The target is an orphan protein from the bacterium Pseudoalteromonas tunicata, possibly one domain of a longer chain: MKKTDKKMNTAVIKQLNALCDELTFTLTGFRYVSHTLEAKSTQYAITVLLYFDTPENKDAAQLKKGEIVALIQSLLLPTGLTVNEKEIKWLIE
The binder is a nanobody, a single antibody domain whose three variable loops (CDR1, CDR2 and CDR3) usually do most of the recognition; it begins as: QVQLVESGGGLVQAGGSLRLSCAASESISSFFAMGWFRQAPGPEREFVATIFDEGDITYYRNSVKGRFTISRDNAKNTVYLQMNNMKPEDTAVYYCAASRTFPSAPREGFDYWGQGTQVTVSS

Predicted complex (target, then binder):
């Protein structure tokens, strides 16, 4: 694993911990955030994983999808990664 | 063949503390992530904490944040979970897990698992 890949992963984790703090405050039933980061030849592919306690709470959170996507984009801006709806997975623990 | 062996489980009163250890059969610096999961009777195995290589960056389940601390000692090939201010809902079998997949945070990405250690919190 390259040193630059570890630095990117660390930067992502830092920003996603801030996301976790915000979502814990604003979303009923939110449990934790996780991610994957795959190094491609010229860029990274990221997936952001959001975990909820029940399908009902996950579905309620998805009604706020536009706000949550915008928050993730803002938090990840320092990393240079672009995240849209397709890179976000909404899961039950 | 990677082996992870948990220890330190037991019975504790609510509000008490325990420290779990996970000894690895090879250098823990070979993993990109190590973590703790737990399973109570009935429900599926749930995430507790992850620590990434170099030891300073972590994820926590929000219900344990501020109470639990994951750490590692590369010299001892051991990952720890310090559990403070324990509550009855922390009662579970705790599993150590490790991943070589870069980067890994989701539970499906953990390839190596320990046998588990029972933690019981009495009210």
């Amino acid at each position: 694993m390259k040193k630059t890949d570890k630095k990117m992963n660390t930067a992502v984790i830092k920003q996603l911990n801030a996301l976790c703090d915000e979502l814990t405050f604003t979303l009923t039933g939110f449990r934790y955030v996780s991610h994957t980061l795959e190094a491609k030849s010229t860029q990274y592919a990221i997936t952001v994983l959001l975990y909820f306690d029940t399908p009902e709470n996950k579905d309620a959170a998805q009604l706020k999808k536009g706000e949550i996507v915008a928050l993730i984009q803002s938090l990840l801006l320092p990393t240079g990664l672009t995240v849209n709806e397709k890179e976000i997975k909404w899961l039950i623990e | 063949q990677v082996q992870l062996v948990e220890s330190g489980g037991g019975l504790v009163q609510a509000g008490g503390s325990l420290r779990l250890s996970c000894a690895a059969s090879e250098s823990i610096s070979s993993f990109f992530a190590m973590g703790w999961f737990r399973q109570a009777p009935g429900p599926e195995r749930e995430f507790v904490a992850t620590i990434f290589d170099e030891g300073d960056i972590t994820y926590y389940r929000n219900s344990v944040k501020g109470r639990f601390t994951i750490s590692r000692d590369n010299a001892k090939n051991t990952v720890y979970l310090q559990m403070n201010n324990m509550k009855p809902e922390d009662t579970a079998v705790y599993y150590c897990a490790a991943s070589r997949t870069f980067p890994s945070a989701p539970r499906e990405g953990f390839d190596y698992w320990g046998q588990g250690t029972q933690v019981t919190v009495s009210s």

Residues are counted sequentially along each chain as shown, not by an antibody numbering scheme. The site on the target combines a helical stretch, roughly Lys6 to Thr24, with neighboring strands, chiefly the run from Arg31 to Thr36: Arg31, Tyr32, Val33, Ser34, His35 and Thr36. In the starting complex, the binder's CDR2 lies along the helix. Its Phe52 and Ile57 rest against the target's Ile13, its Asp53 pairs with Lys6, and its Tyr59 reaches from Ile13 and Leu16 across to His35, to which it hydrogen-bonds. Just beyond CDR2, the binder's Arg61 pairs with Glu93, Asn62 bonds with Thr24 and the Phe30–Arg31 backbone, and Lys65 pairs with Asp21. Phe32 of CDR1 touches Met1, while Phe102 of CDR3 lies near Met1, Asp5 and Asn9. Every structure and every effect described here was computed from models of the interface; none was measured by experiment.

The first step makes two changes in CDR2, Phe52 to Ala and Tyr59 to Val. Binding by this double variant is predicted to trail that of the parent, here the starting design, by a wide margin, so the parent stays. Phe52 had rested against the target's Ile13, and Tyr59 had covered Ile13, Leu16, Asn17, Ser34 and His35 while hydrogen-bonding to His35. The replacements make only slight contact with the helix. Both are much smaller, and the loss of aromatic surface probably accounts for the drop, though the pair cannot be divided between its two members.

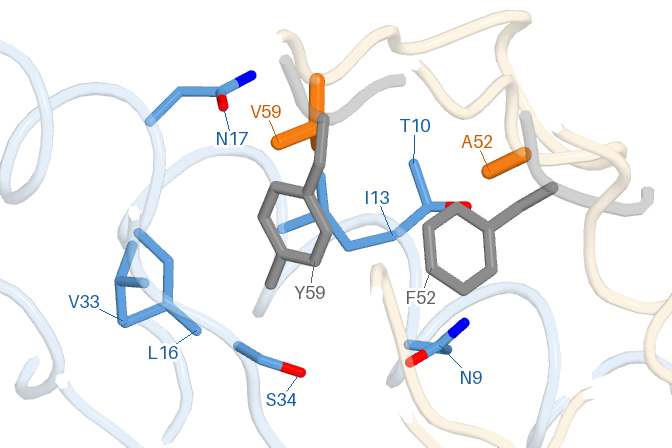
Close-up of Phe52 to Ala and Tyr59 to Val, with the old side chains in gray, the new ones in orange, and target residues including Ile13, Leu16 and Ser34 in blue. Dashes in these pictures mark polar contacts in a single prediction; the text follows the consensus of the predictions, so the two can differ.

The next step combines Gly55 to Glu in CDR2 with Arg107 to Ser in CDR3. The complex between the target and this variant is predicted to bind more tightly than the parent, and it becomes the new parent. Gly55 had no lasting contact with the target; Glu55 now lies against Thr10 and forms a salt bridge with Lys14. Arg107 had rested against Glu93, and Ser107 gives that contact up. The likely gain is the new pairing of opposite charges at Lys14, which would have to outweigh whatever Arg107 contributed. The two changes were not modelled apart.

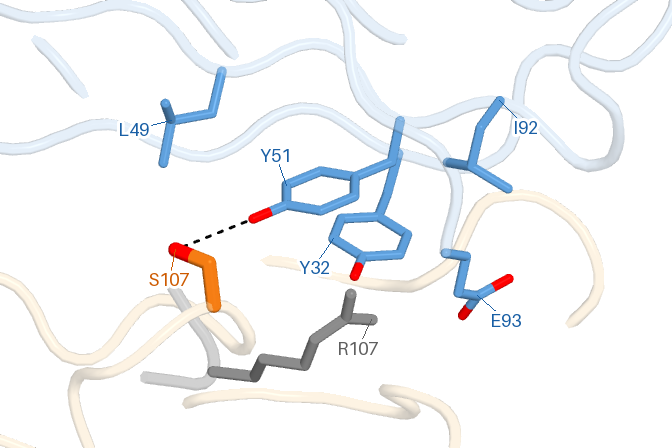
Close-up of Arg107 to Ser, with the target's Tyr32, Tyr51 and Glu93 among the residues drawn.

Phe32 to Tyr in CDR1 and Thr58 to Ala in CDR2 come next. Relative to the parent, the pair is predicted to strengthen the association with the target, and both changes are carried forward. Phe32 touched only Met1, whereas Tyr32 lies against both Met1 and Lys6. At position 58 the hydrogen bond to the target's Asn17 survives, because it is made by the binder's backbone and not by the side chain that was trimmed. Nearby, Lys65 gains a hydrogen bond to the backbone of Asn17. A polar-edged aromatic ring plausibly suits the mixed surface of Met1 and Lys6, but the share owed to each change is unknown.

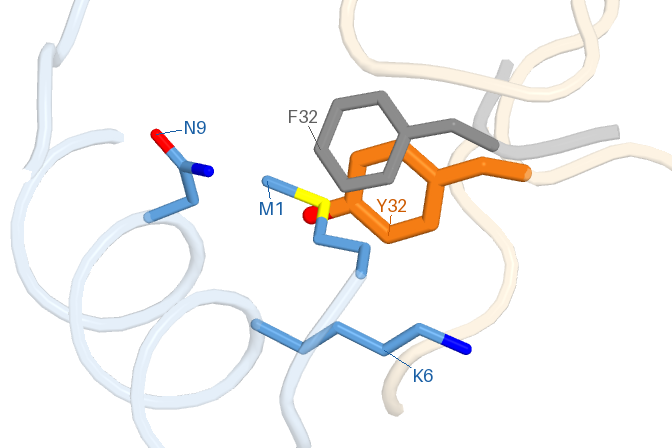
Close-up of Phe32 to Tyr, with the target's Met1, Lys6 and Asn9.

The following step changes Tyr59 to Phe in CDR2 and Pro106 to Val in CDR3. If the binder takes on both, its engagement with the target will likely be severely impaired, and the parent is kept. Phe59 still covers Ile13, Leu16 and Asn17, and it adds Cys20 and Val33, but it leaves Ser34 and His35. Pro106 had rested against the target's Tyr32 and Tyr51; Val106 meets Ser34 instead. Phenylalanine lacks tyrosine's hydroxyl, so the lost hydrogen bond to His35 is a likely part of the cost, with the displaced contact at position 106 a possible second part.

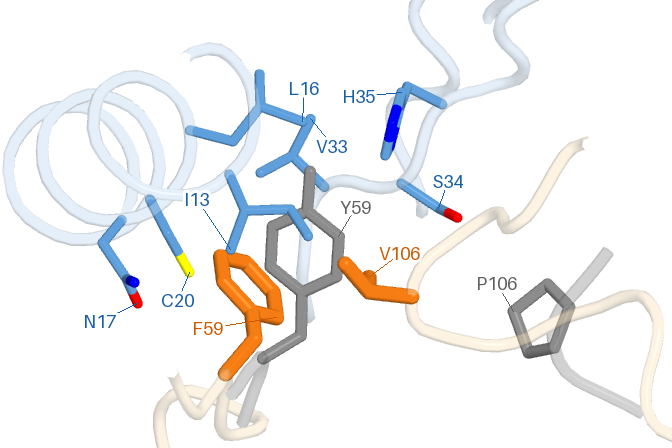
Close-up of Tyr59 to Phe and Pro106 to Val, with the target's Ile13, Val33, Ser34 and His35 among the residues drawn.

Two aromatic residues are exchanged for other aromatics in the next step: Tyr32 to Trp in CDR1 and Phe102 to Tyr in CDR3. Binding by this variant is predicted to trail that of the parent, which therefore stands. Trp32 keeps Met1 but trades Lys6 for Asn9. Phe102 had lain against Asn9 and His35; Tyr102 moves to Met1 and hydrogen-bonds to the backbone of Leu37. Contacts are exchanged more than lost, so they do not clearly explain the decline.

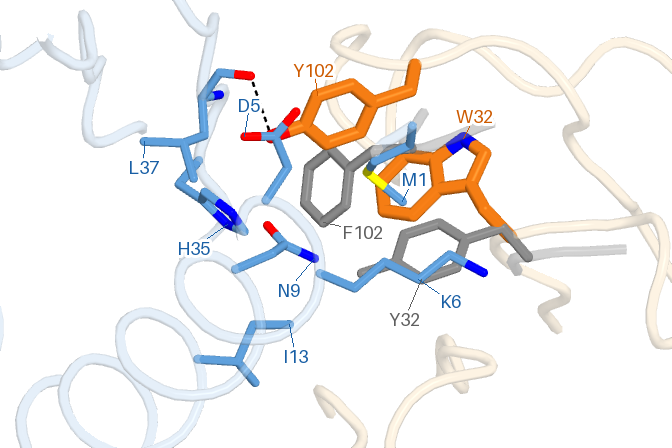
Close-up of Tyr32 to Trp and Phe102 to Tyr, with the target's Met1, Lys6, Asn9 and Leu37 among the residues drawn.

The next variant carries Ile57 to Ala in CDR2 and Phe102 to Leu in CDR3. The complex it forms with the target is predicted to bind about as tightly as the parent, and the parent is retained. Ala57 keeps Ile13 but loses Thr10 and Lys14. Leu102 holds on to Asn9 and His35 and extends to Thr36 and Leu37. Leucine is still a sizeable nonpolar side chain, which may be why position 102 tolerates it. The modest loss at 57 could be offset by contacts gained elsewhere, including a hydrogen bond from the binder's Tyr32 to Asn9.

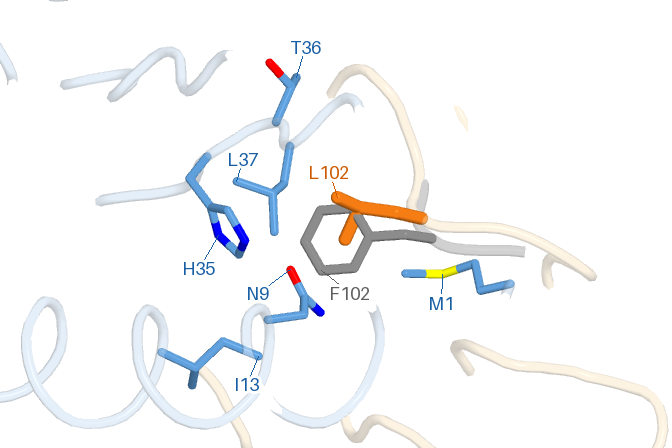
Close-up of Phe102 to Leu, with the target's Asn9, His35, Thr36 and Leu37 among the residues drawn.

Ile57 to Gln and Tyr59 to Phe, both in CDR2, are then tried together. Relative to the parent, they are predicted to weaken the association with the target greatly, and neither is kept. Gln57 stays near Thr10 and Ile13 and gains a hydrogen bond to the backbone of Thr10, but it no longer touches Lys14. Phe59 retains much of its packing, including His35, yet the hydrogen bond to His35 is gone. The salt bridge between Glu55 and Lys14 also disappears. As before, removal of the tyrosine hydroxyl is a plausible contributor, here mixed with the placing of a polar side chain beside Ile13.

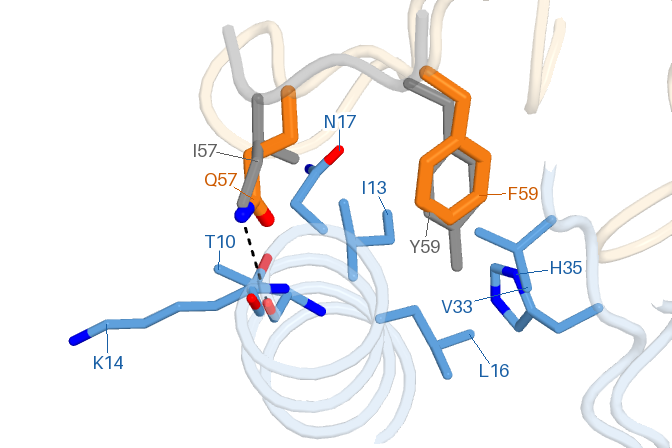
Close-up of Ile57 to Gln and Tyr59 to Phe, with the target's Thr10, Ile13, Leu16 and His35 among the residues drawn.

Position 57 changes again, now Ile57 to Pro, together with Ser107 to Glu in CDR3. If the binder takes on this pair, its engagement with the target will likely be impaired, and the parent continues unchanged. Pro57 keeps Ile13 and Lys14 but not Thr10, while residue 107 lacks a lasting contact both before and after. Around them, Glu55 leaves Thr10, and Glu54 and Tyr32 leave Lys6. Proline restricts the backbone, which may have disturbed these neighbors in and around CDR2.

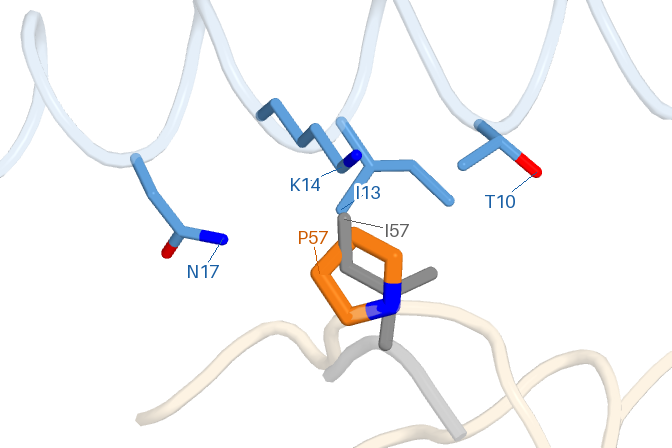
Close-up of Ile57 to Pro, with the target's Thr10, Ile13, Lys14 and Asn17.

The next step pairs Ile57 to Leu in CDR2 with Pro106 to Lys in CDR3. Binding by this variant is predicted to fall far behind that of the parent, which is kept. Leu57 touches the same three target residues as Ile57 did: Thr10, Ile13 and Lys14. Lys106 keeps Tyr51 but loses the target's Tyr32, and Lys65 loses its hydrogen bond to the backbone of Asn17. Because the contacts at 57 are unchanged, the lost packing against Tyr32 is the likelier source of harm, though the pairing leaves this open.

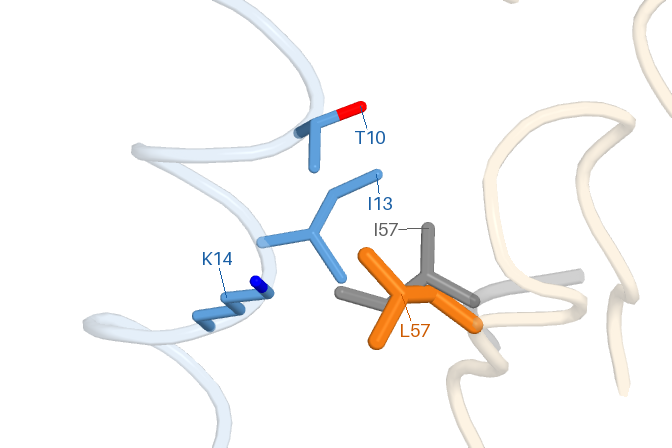
Close-up of Ile57 to Leu, with the target's Thr10, Ile13 and Lys14.

Two CDR3 changes follow, Phe102 to Tyr and Ser104 to Leu. The complex between the target and this variant is predicted to bind less tightly than the parent, and the changes are dropped. Tyr102 leaves His35 but touches Met1, Asn9 and Leu37, with hydrogen bonds to Asn9 and to the backbone of Leu37. Leu104, like Ser104, makes only light contact with the strands. The contact picture looks richer than the predicted outcome, so it does not explain the loss.

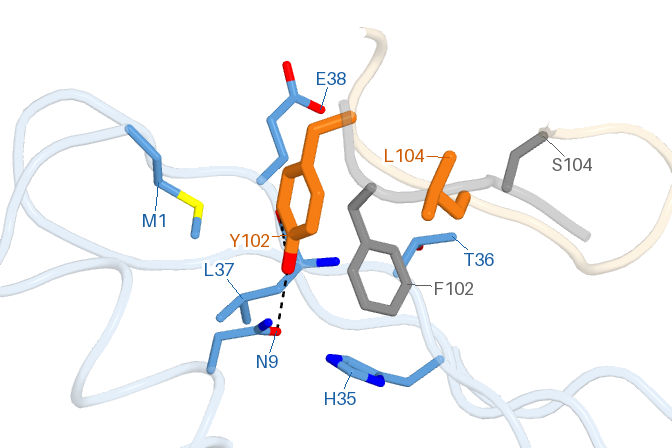
Close-up of Phe102 to Tyr and Ser104 to Leu, with the old binder laid onto the new pose and the target's Met1, Asn9, His35 and Leu37 among the residues drawn.

The next step changes Phe52 to Trp in CDR2 and Phe102 to Ser in CDR3. Relative to the parent, this pair is predicted to weaken the association with the target greatly, and the parent stays. Trp52 spreads from Ile13 to Asn9 and His35. Ser102 gives up the packing against those last two residues and offers a hydrogen bond to the backbone of Leu37. The salt bridge from Glu55 to Lys14 is lost as well. Serine is small and polar, so the missing nonpolar bulk at 102 is a reasonable suspect, but the larger ring at 52 may also have disturbed the fit.

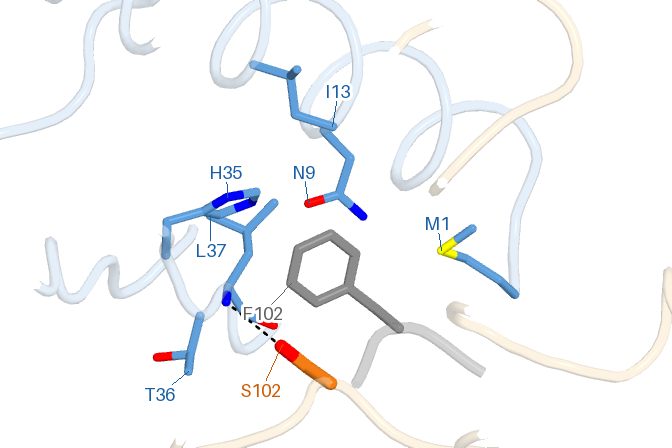
Close-up of Phe102 to Ser, with the target's Asn9, Ile13, His35 and Leu37 among the residues drawn.

Ala58 to Val in CDR2 is then joined with Pro106 to Lys in CDR3. If the binder takes on both, its engagement with the target will likely be severely impaired, and neither is carried forward. The backbone hydrogen bond from position 58 to Asn17 persists. Lys106 again keeps Tyr51 and loses the target's Tyr32, although the binder's Ala105 now touches that tyrosine. The loss of proline's packing there may be costly, but the added bulk at 58 cannot be excluded.

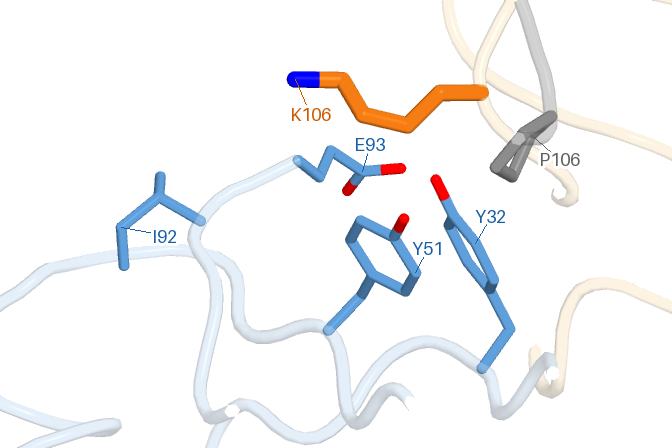
Close-up of Pro106 to Lys, with the target's Tyr32, Tyr51, Ile92 and Glu93.

The next step makes the changes Ile57 to Val in CDR2 and Ala105 to Pro in CDR3. Binding by this variant is predicted to surpass that of the parent, and it becomes the new parent. Val57 keeps all three neighbors, Thr10, Ile13 and Lys14, and residue 105 only grazes Tyr51 before and after. Elsewhere, the backbone of Glu54 gains a hydrogen bond to Thr10, Asn62 reaches Phe30, and Lys65 exchanges its bond to the Asn17 backbone for packing against that residue. Valine is slightly smaller but still nonpolar, which suits the preserved contacts; how much the proline adds is not resolved.

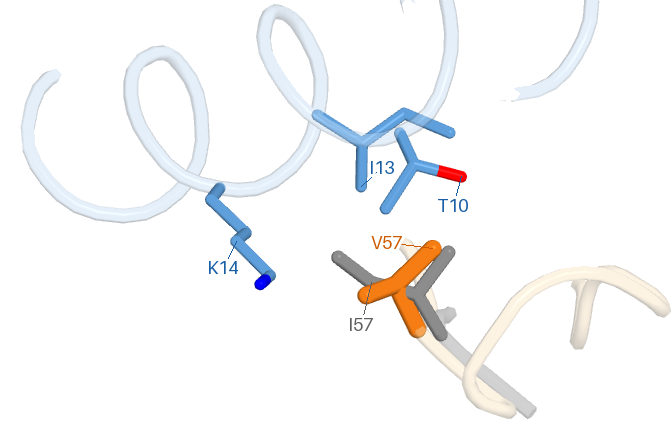
Close-up of Ile57 to Val, with the target's Thr10, Ile13 and Lys14.

Tyr32 to Lys in CDR1 and Asp53 to Glu in CDR2 are tried next. The complex between the target and this variant is predicted to bind far less tightly than the parent, which remains in place. In the parent, Tyr32 touches Met1 and Lys6 and hydrogen-bonds to Asn9, while Asp53 holds a salt bridge with Lys6. Neither replacement keeps a lasting contact, and the binder sits differently on the target. A lysine near Lys6 brings like charges together, which may have helped to unseat it, but with the whole pose altered the effects cannot be assigned residue by residue.

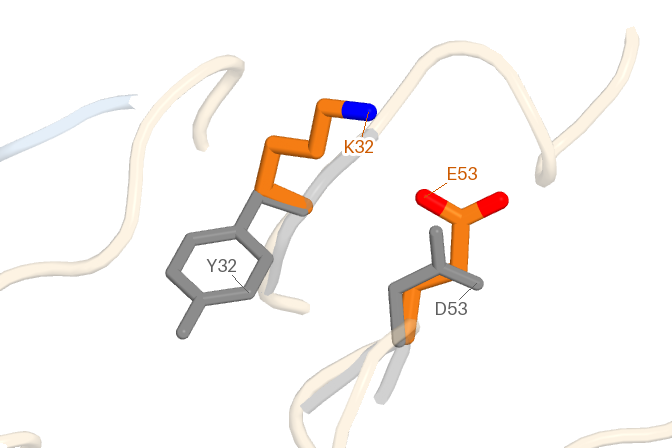
Close-up of Tyr32 to Lys and Asp53 to Glu, with the old binder laid onto the new pose and no target residue close enough to be drawn.

The following step trims two side chains, Val57 to Ala in CDR2 and Phe102 to Gly in CDR3. Relative to the parent, the pair is predicted to weaken the association with the target greatly, and it is set aside. Ala57 retains Thr10 but loses Ile13 and Lys14. Gly102 has no side chain with which to replace Phe102's contacts to Asn9 and His35. Since alanine at 57 was tolerated earlier alongside leucine at 102, the emptied position 102 is the more likely culprit.

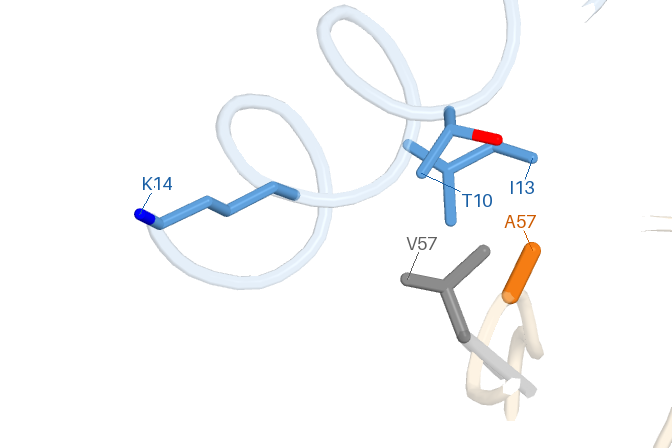
Close-up of Val57 to Ala, with the target's Thr10, Ile13 and Lys14.

Ser104 to Val and Pro105 to Asp, neighbors in CDR3, form the next step. If the binder takes on both, its engagement with the target will likely be impaired, and the parent is kept. Ser104 had hydrogen-bonded to the backbone of His35; Val104 only brushes Ser34 and His35. Asp105 comes to rest against Leu49, and Phe102 shifts from His35 toward Met1 and Leu37. Valine's side chain cannot make serine's hydrogen bond, a plausible part of the cost, while a charged aspartate beside a nonpolar leucine may be another.

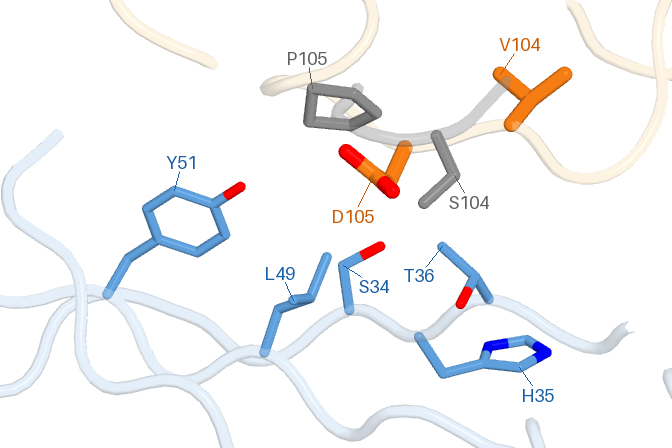
Close-up of Ser104 to Val and Pro105 to Asp, with the target's Ser34, His35, Leu49 and Tyr51 among the residues drawn.

The best design overall is the one that took on Val57 and Pro105, which also carries Tyr32, Glu55, Ala58 and Ser107. It is predicted to bind far better than the starting design, with a confidently modelled interface: QVQLVESGGGLVQAGGSLRLSCAASESISSFYAMGWFRQAPGPEREFVATIFDEEDVAYYRNSVKGRFTISRDNAKNTVYLQMNNMKPEDTAVYYCAASRTFPSPPSEGFDYWGQGTQVTVSS

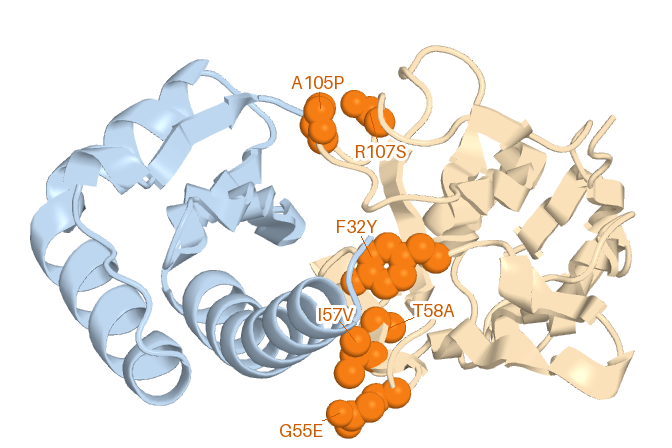
The whole final complex, with the target in pale blue, the binder in pale orange, and the side chains that differ from the start shown as orange spheres.

For this target, the predictions favor a CDR2 that lays nonpolar side chains along the helix and flanks them with acids. Phe52 meets Ile13, and both a smaller and a larger replacement appeared in much weaker variants. Position 57 favors a modest nonpolar side chain, with valine the best supported; glutamine and proline fared poorly in combination. Tyr59 looks central: every variant without it was predicted to be far weaker, and every one lost the hydrogen bond to His35. Asp53 and Glu55 suit Lys6 and Lys14, and lengthening Asp53 to glutamate is a risk, though it was modelled only beside a disruptive partner. At position 58 the backbone does the bonding, so a small alanine suffices.

Around this core, position 32 favors tyrosine near Met1, Lys6 and Asn9, and lysine there is best avoided. Position 102 wants nonpolar bulk: phenylalanine is favored, leucine seems tolerable, and serine and glycine accompany large losses. Pro106 is worth keeping against the target's Tyr32, since each replacement lost that contact in a much weaker variant. Ser104 and Pro105 are also favored over the alternatives seen. Arg61, Asn62 and Lys65, never changed here, supply modelled polar contacts to Glu93, Thr24 and Asp21 and are sensible to preserve. Because every step paired two changes, these preferences are well-grounded suggestions, not isolated effects.